Fitting a minibinder to the helical face of the protease Prp

A surface that mixes hydrocarbon with hydroxyl and amide groups poses a problem for any partner: burying the hydrocarbon is favorable, but each polar group stripped of water needs a hydrogen bond in return. The site studied here, on the ribosomal-processing cysteine protease Prp from Gudongella, was such a surface, built mostly from helices and bordered by strands and charged loops.

Target sequence: MIKASIFNGPFNQRIGFEINGHADYAPHGEDIICAAVSILSYTTLNSLTEVAGVSLHQLQIDIDDEKGYMKVLVDKKVIEEPTNRDVQVVLNTLAIGLETIKESYPKYITIEYRGGGTRV

Starting binder, a miniprotein of 70 residues and three helices: MTLRERLLDALGRLAENAKDEPYFAERIEDFARLLREDPEDVDELAQAVAAQLGVVYDRLGPNGRFFHSH

Co-folded model of the target and the binder:
């Protein structure tokens, strides 16, 4: 099962994401769910820099390539700037893409919305 | 150029851009191969991927170049 997380800041703005695990839908090289999630996650990382203009030093990037793990957090200073509408579009588009996959393949992916500084 | 041909072209460029992360590059290439060989198996997933790419391309500047190296 893929465990996806979307991280929220104190005002419910999107600040990052995490992809962890494998769908185990099909054998290596044939797992269309893992492939689609990998495309969505990598496109999101690329879009934070190329579309939203976030510098690499303003991102906390943790990739374990052998496990297909990716975690990306946007620096708080970036998300407080008025020009960060594109960051929100990019991260919301990821969330929509992941929810679309889950709608068709609910046994193979979970999506958790985390953060906001609240346990609840 | 058809939507499928545009998607395959974008996936090829994305995989090249991801070459320093072999797991992700290989997953991108796996998807492109399956899209060519058995497009019905990946149809819903291809629509999700294409929708994401459409949103990000629409926001690029006048050059429209998404696949710059990092």
């Amino acid at each position: 099962m893929i465990k996806a997380s979307i991280f929220n800041g104190p005002f419910n703005q999107r600040i990052g994401f995490e992809i962890n695990g494998h769908a185990d839908y099909a054998p290596h090289g044939e797992d269309i769910i893992c492939a689609a999630v990998s495309i969505l996650s990598y496109t999101t990382l690329n879009s934070l820099t190329e579309v939203a203009g976030v510098s690499l030093h303003q991102l906390q990037i943790d990739i374990d390539d052998e496990k297909g793990y990716m975690k990306v957090l946007v620096d708080k200073k970036v998300i407080e700037e008025p020009t960060n509408r594109d960051v929100q579009v990019v991260l919301n588009t990821l969330a929509i893409g992941l929810e679309t996959i889950k709608e068709s393949y609910p046994k193979y992916i979970t999506i958790e919305y985390r953060g906001g500084g609240t346990r609840v | 150029m058809t939507l499928r041909e545009r998607l395959l072209d974008a996936l090829g460029r994305l995989a090249e851009n991801a070459k320093d992360e072999p797991y992700f590059a290989e997953r991108i290439e796996d998807f492109a191969r399956l899209l060519r060989e058995d497009p019905e198996d990946v149809d819903e997933l291809a629509q999700a991927v294409a929708a994401q790419l459409g949103v990000v391309y629409d926001r690029l500047g006048p050059n429209g170049r998404f696949f710059h190296s990092h």

All structures were computed, and every change in binding reflects how a structure prediction model judged the interface, with nothing measured. Each round made one or two swaps in the incumbent, the best design up to that point.

1. The swap F24N altered a residue in the binder's second helix whose ring lay against S38, Y42, G68 and M70 of the target. The binder with F24N was predicted to underperform the incumbent by a wide margin. No reliable bound arrangement emerged, so the new contacts were unknown. A small, polar amide probably could not replace the broad apolar surface of phenylalanine.

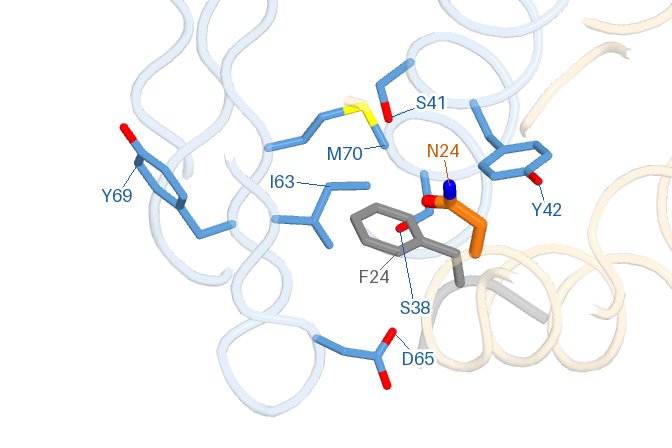
F24N laid onto the earlier pose near target S38, Y42 and M70, with the old side chain gray, the new one orange and target residues blue. In every panel, a dashed line is a polar contact in that particular model; the text follows the consensus of the predictions, so the two can differ.

2. A18L enlarged an alanine in the first helix that rested on the target's Y42. This variant was flagged as probably far looser than the incumbent. The leucine only grazed target N46 and no longer met Y42, and binder L14 and N17 also lost contacts with that tyrosine. The space beside the ring may have admitted little more than a methyl group.

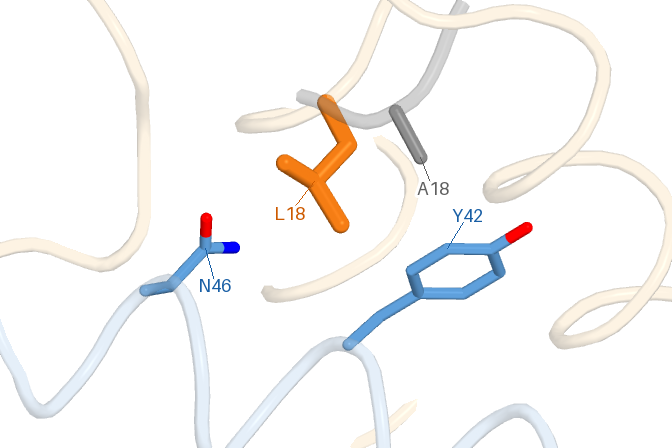
A18L beside target Y42 and N46.

3. L14G removed a first-helix side chain that leaned on target Y42, while H70E replaced the binder's last residue, which brushed target L56. The double variant gave a predicted loss of affinity. Neither new residue kept a steady contact. Glycine offers no side chain for packing and tends to destabilize helices, making L14G the likelier cause, though the swaps were not tested apart.

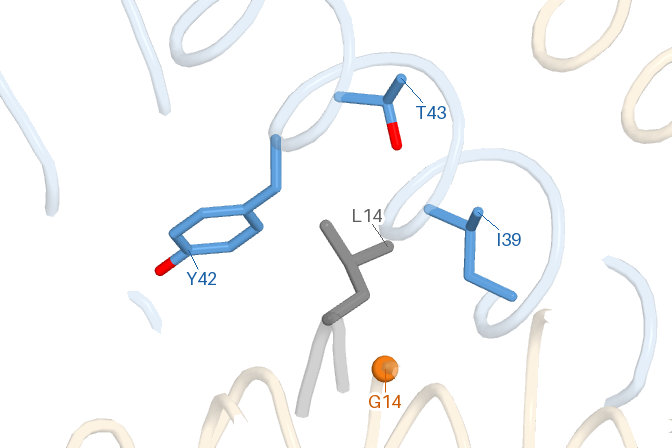
L14G near target I39, Y42 and T43.

4. F31R put a positive charge in the second helix, where phenylalanine had covered the target's A35 and I39. Owing to F31R, the modelled complex weakened sharply. The binder could not be placed with confidence. The likely reason was that this hydrocarbon patch suited a broad apolar ring and offered little to a strongly hydrated side chain.

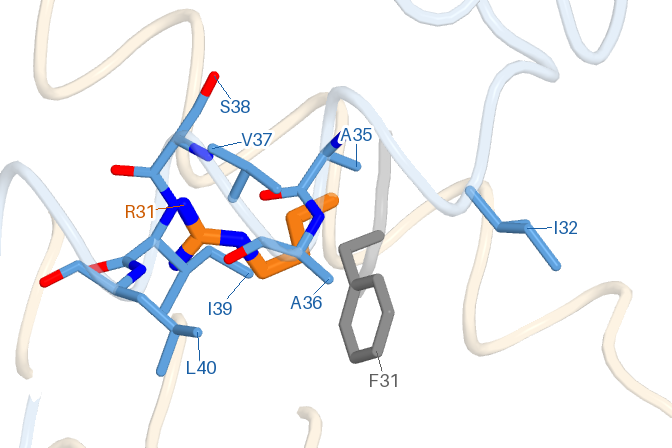
F31R laid onto the earlier pose near target A35, A36 and I39.

5. V55L lengthened a third-helix residue that touched target T93. The binder with V55L was predicted to match the incumbent, and the swap was not kept. Leucine retained T93 and reached target V90. Elsewhere, binder F31 gained target I32 and A36, while the first helix lost contacts with target I39 and Y42. The gains and losses may have cancelled.

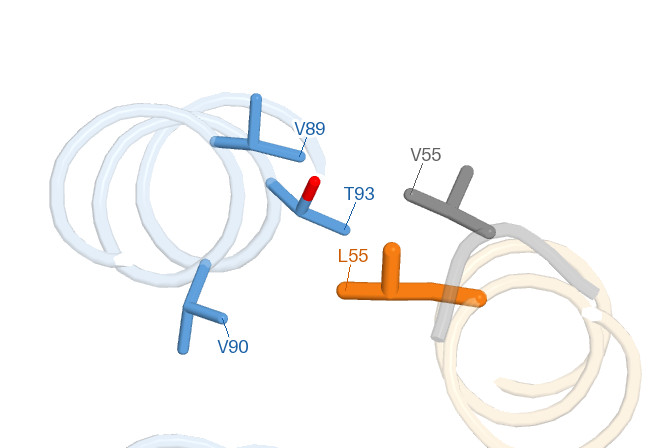
V55L beside target V89, V90 and T93.

6. F24M exchanged the ring that met target S38, Y42, G68 and M70 for a flexible chain, and D41F replaced a third-helix aspartate that skimmed target I32. The pair was judged probably looser than the incumbent. Binder F41 settled against I32, and M24 touched target I39 and Y42 but missed S38, G68 and M70. Apolar character alone seemed insufficient at position 24, although D41F may have shared the blame.

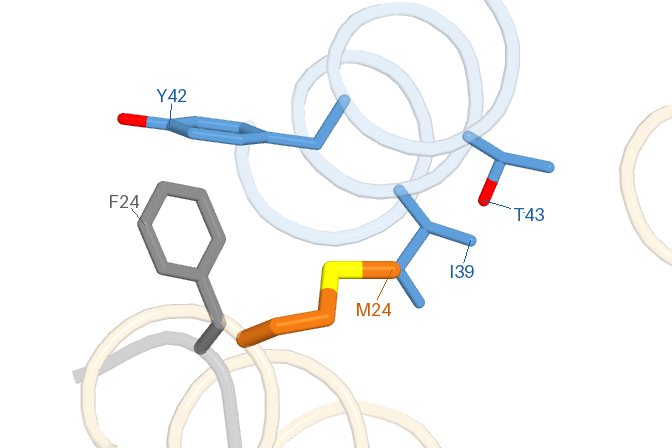
F24M near target I39, Y42 and T43, with the old binder laid onto the new pose.

7. E26V replaced a second-helix glutamate that made only glancing contact with H28, in a target loop. The variant showed a large predicted loss of affinity. It had no dependable bound pose, and so faint an original contact did not explain the result. Valine is less favorable in helices than glutamate, so the damage may have been to the binder's own structure.

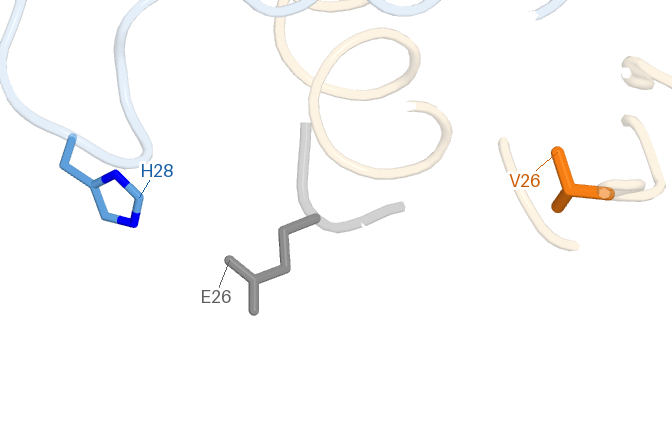
E26V laid onto the earlier pose beside target H28.

8. V42K introduced a lysine in the third helix, where valine had rested against target I32. With V42K, the computed complex held about as well as before, and the incumbent stayed. The lysine still lay on I32, presumably using its methylene groups while its charge remained in water. The first helix shed the same contacts as in round 5, again at no evident net cost.

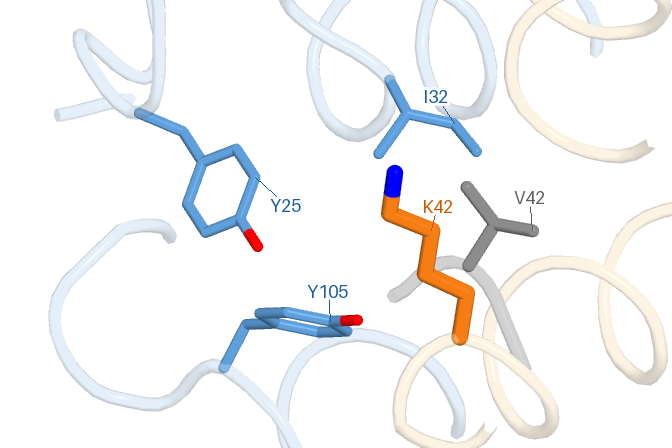
V42K near target I32 and Y105, with the old binder laid onto the new pose.

9. V49I added a single carbon to a third-helix residue in contact with target I39. The binder with V49I was predicted to outbind the incumbent and took its place. Isoleucine kept I39 and extended to target A36, although binder N17 lost its hydrogen bond to target N46. The longer side chain probably filled a small apolar gap while preserving valine's branched shape.

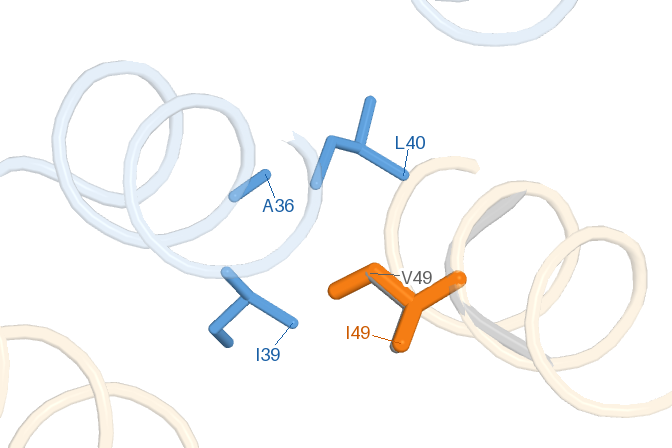
V49I against target A36, I39 and L40.

10. P62G changed a proline in the loop after the third helix, a residue with no lasting contact with the target. The variant was flagged as probably tighter than the incumbent and was carried forward with V49I. Glycine made no steady contact either, so the contacts offered no explanation. A more flexible backbone may have let the binder's tail settle with less strain.

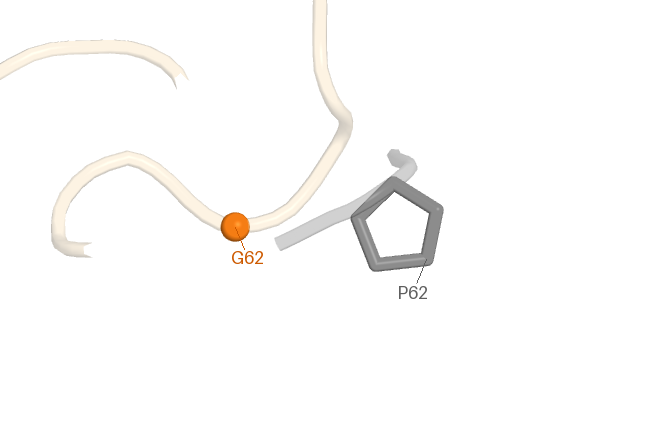
P62G with the old binder laid onto the new pose and no target residue close enough to be drawn.

11. E21R reversed a charge in the loop after the first helix, where glutamate by then only brushed target Y42, and A48V enlarged a third-helix alanine that touched target T100. The double variant brought a predicted gain in affinity and became the incumbent. R21 lay against target I63, while V48 met target L40, G97 and I101 as well as T100. Binder N17 also gained a hydrogen bond to Y42. Valine plausibly filled the hollow beside the side-chain-free G97, but neither swap could be credited alone.

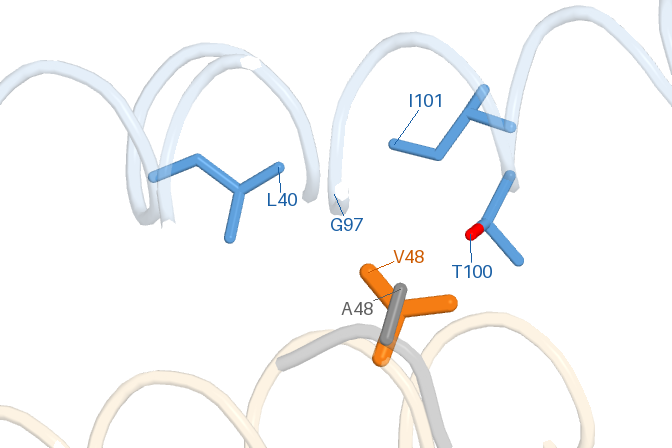
A48V among target L40, G97, T100 and I101.

12. P22H replaced a second-helix proline that rested on target D65, and L60F enlarged a third-helix leucine touching target V51, D86 and V89. With both swaps, the modelled complex was about as stable as before, and neither was retained. H22 and its binder neighbor Y23 formed backbone hydrogen bonds with D65, while F60 traded V89 for target V90. These rearrangements apparently added little, unless opposing effects masked each other.

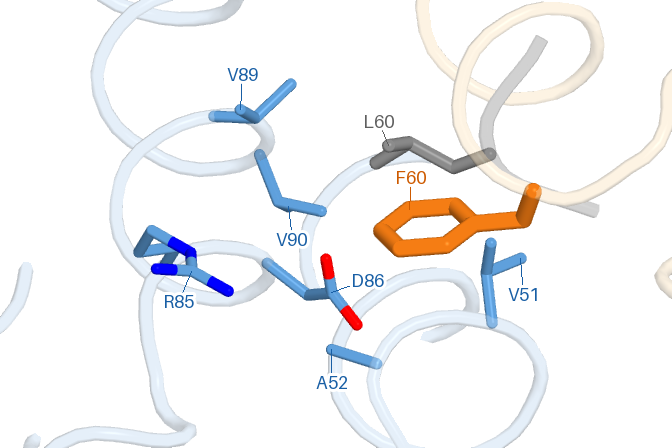
L60F near target V51, D86, V89 and V90.

13. Y57K removed a third-helix tyrosine that, in the incumbent, lay across target T43, S47 and V51 and hydrogen-bonded to target N46. The binder with Y57K was predicted to match the incumbent, which remained in place. Lysine formed no steady contact with the target, so the contacts did not account for the tie. The tyrosine evidently contributed less than its footprint suggested.

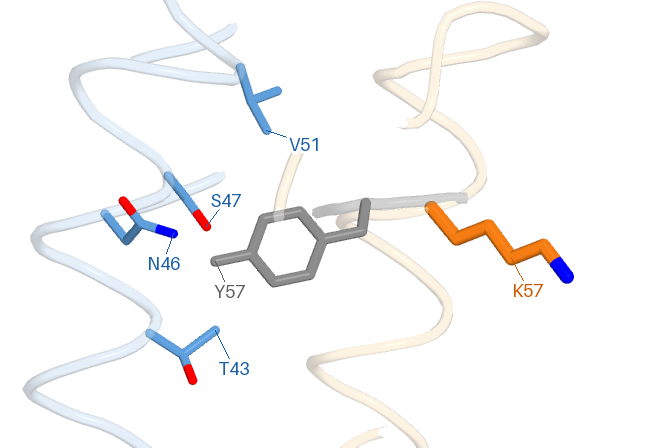
Y57K near target T43, N46, S47 and V51.

14. F31T placed a short, hydroxyl-bearing residue where the second helix's ring covered target A35 and I39. The variant was judged probably much looser than the incumbent. As with arginine in round 4, no trustworthy pose was found. Since a long charged replacement and a small neutral one had both fared badly, the loss of the large apolar ring was the simplest inference.

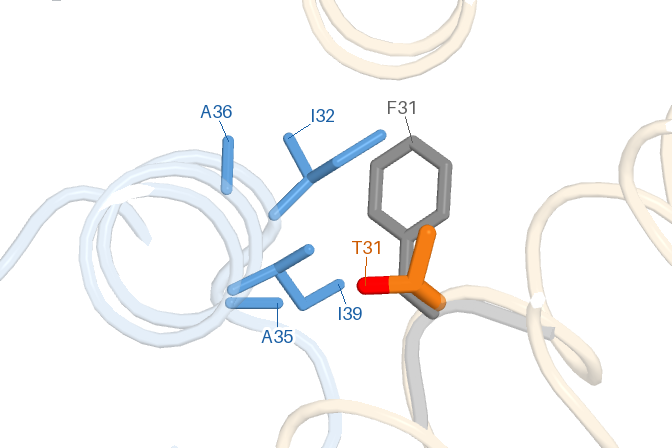
F31T laid onto the earlier pose near target I32, A35, A36 and I39.

15. F24R put a charge in place of the ring on target S38, Y42, G68 and M70, and V48A undid the valine that touched target L40, G97, T100 and I101. The variant suffered a large predicted loss of affinity. R24 kept only Y42 and A48 only T100, while binder A18 and R21 lost their contacts with target Y42 and I63, respectively. Both swaps probably left apolar surface uncovered, though round 1 suggested that losing F24 could have been enough.

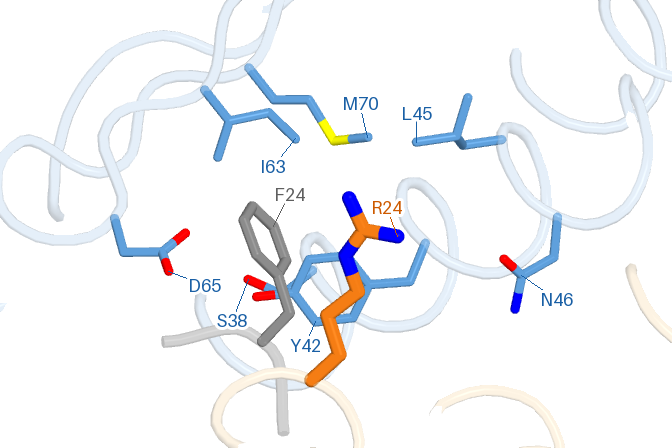
F24R near target S38, Y42, I63 and M70.

16. L45D introduced a carboxylate in the third helix, where leucine had nestled among target I32, A36, I101 and Y105. Owing to L45D, the complex was predicted to weaken. Aspartate still touched I101 and Y105 and hydrogen-bonded to the latter, but lost I32 and A36, and binder R59 came near the like-charged R85 of the target. The new hydrogen bond probably could not repay the lost packing and the cost of desolvating a charge.

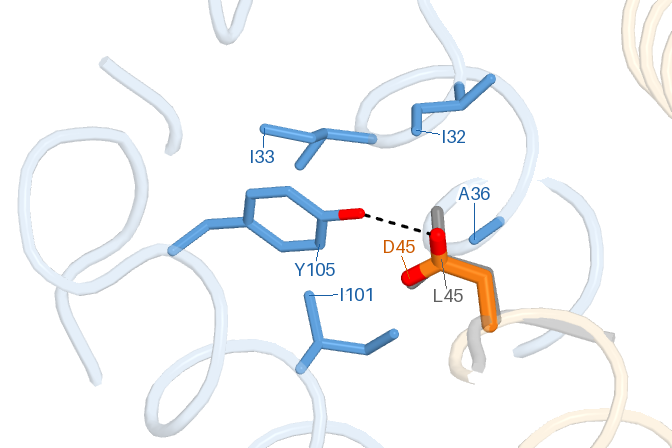
L45D among target I32, A36, I101 and Y105.

The best design overall was the incumbent from round 11, carrying E21R, A48V, V49I and P62G. Its interface was modelled with confidence, and it was predicted to bind far better than the starting binder.

Final sequence: MTLRERLLDALGRLAENAKDRPYFAERIEDFARLLREDPEDVDELAQVIAAQLGVVYDRLGGNGRFFHSH

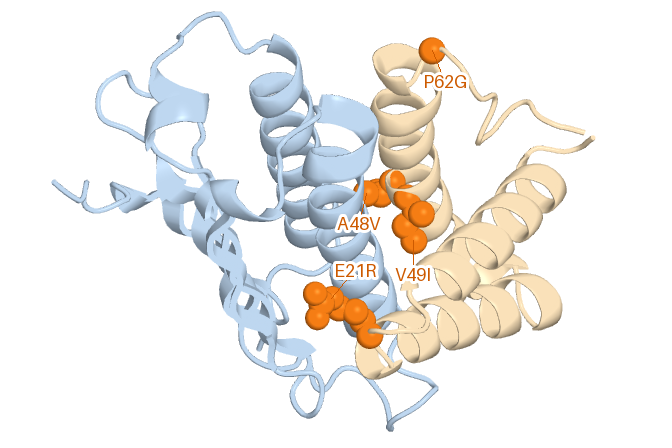
The final complex, with the target pale blue, the binder pale orange and the side chains that differ from the start as orange spheres.

The predictions favored a binder that covered this target's apolar patches with closely fitted side chains. Phenylalanine was preferred at binder position 24, against target Y42 and M70, and at 31, over target A35 and I39. The third helix did best with leucine at 45, among target I32, A36 and I101, and isoleucine at 49, on target A36 and I39. Valine at 48, facing target G97, was favored together with arginine at 21. In the first helix, the predictions supported a small residue at 18 and, less certainly, leucine at 14, both against target Y42. Binder Q52 supplied hydrogen bonds to target T44 and the L40 backbone, but was never varied.

Away from the main contacts, the predictions favored glycine at binder position 62 and glutamate over valine at 26, while positions 22, 42, 55, 57 and 60 tolerated the swaps tried. They argued most strongly against polar or charged residues at 24 and 31, extra bulk at 18 and valine at 26, and also against a carboxylate at 45.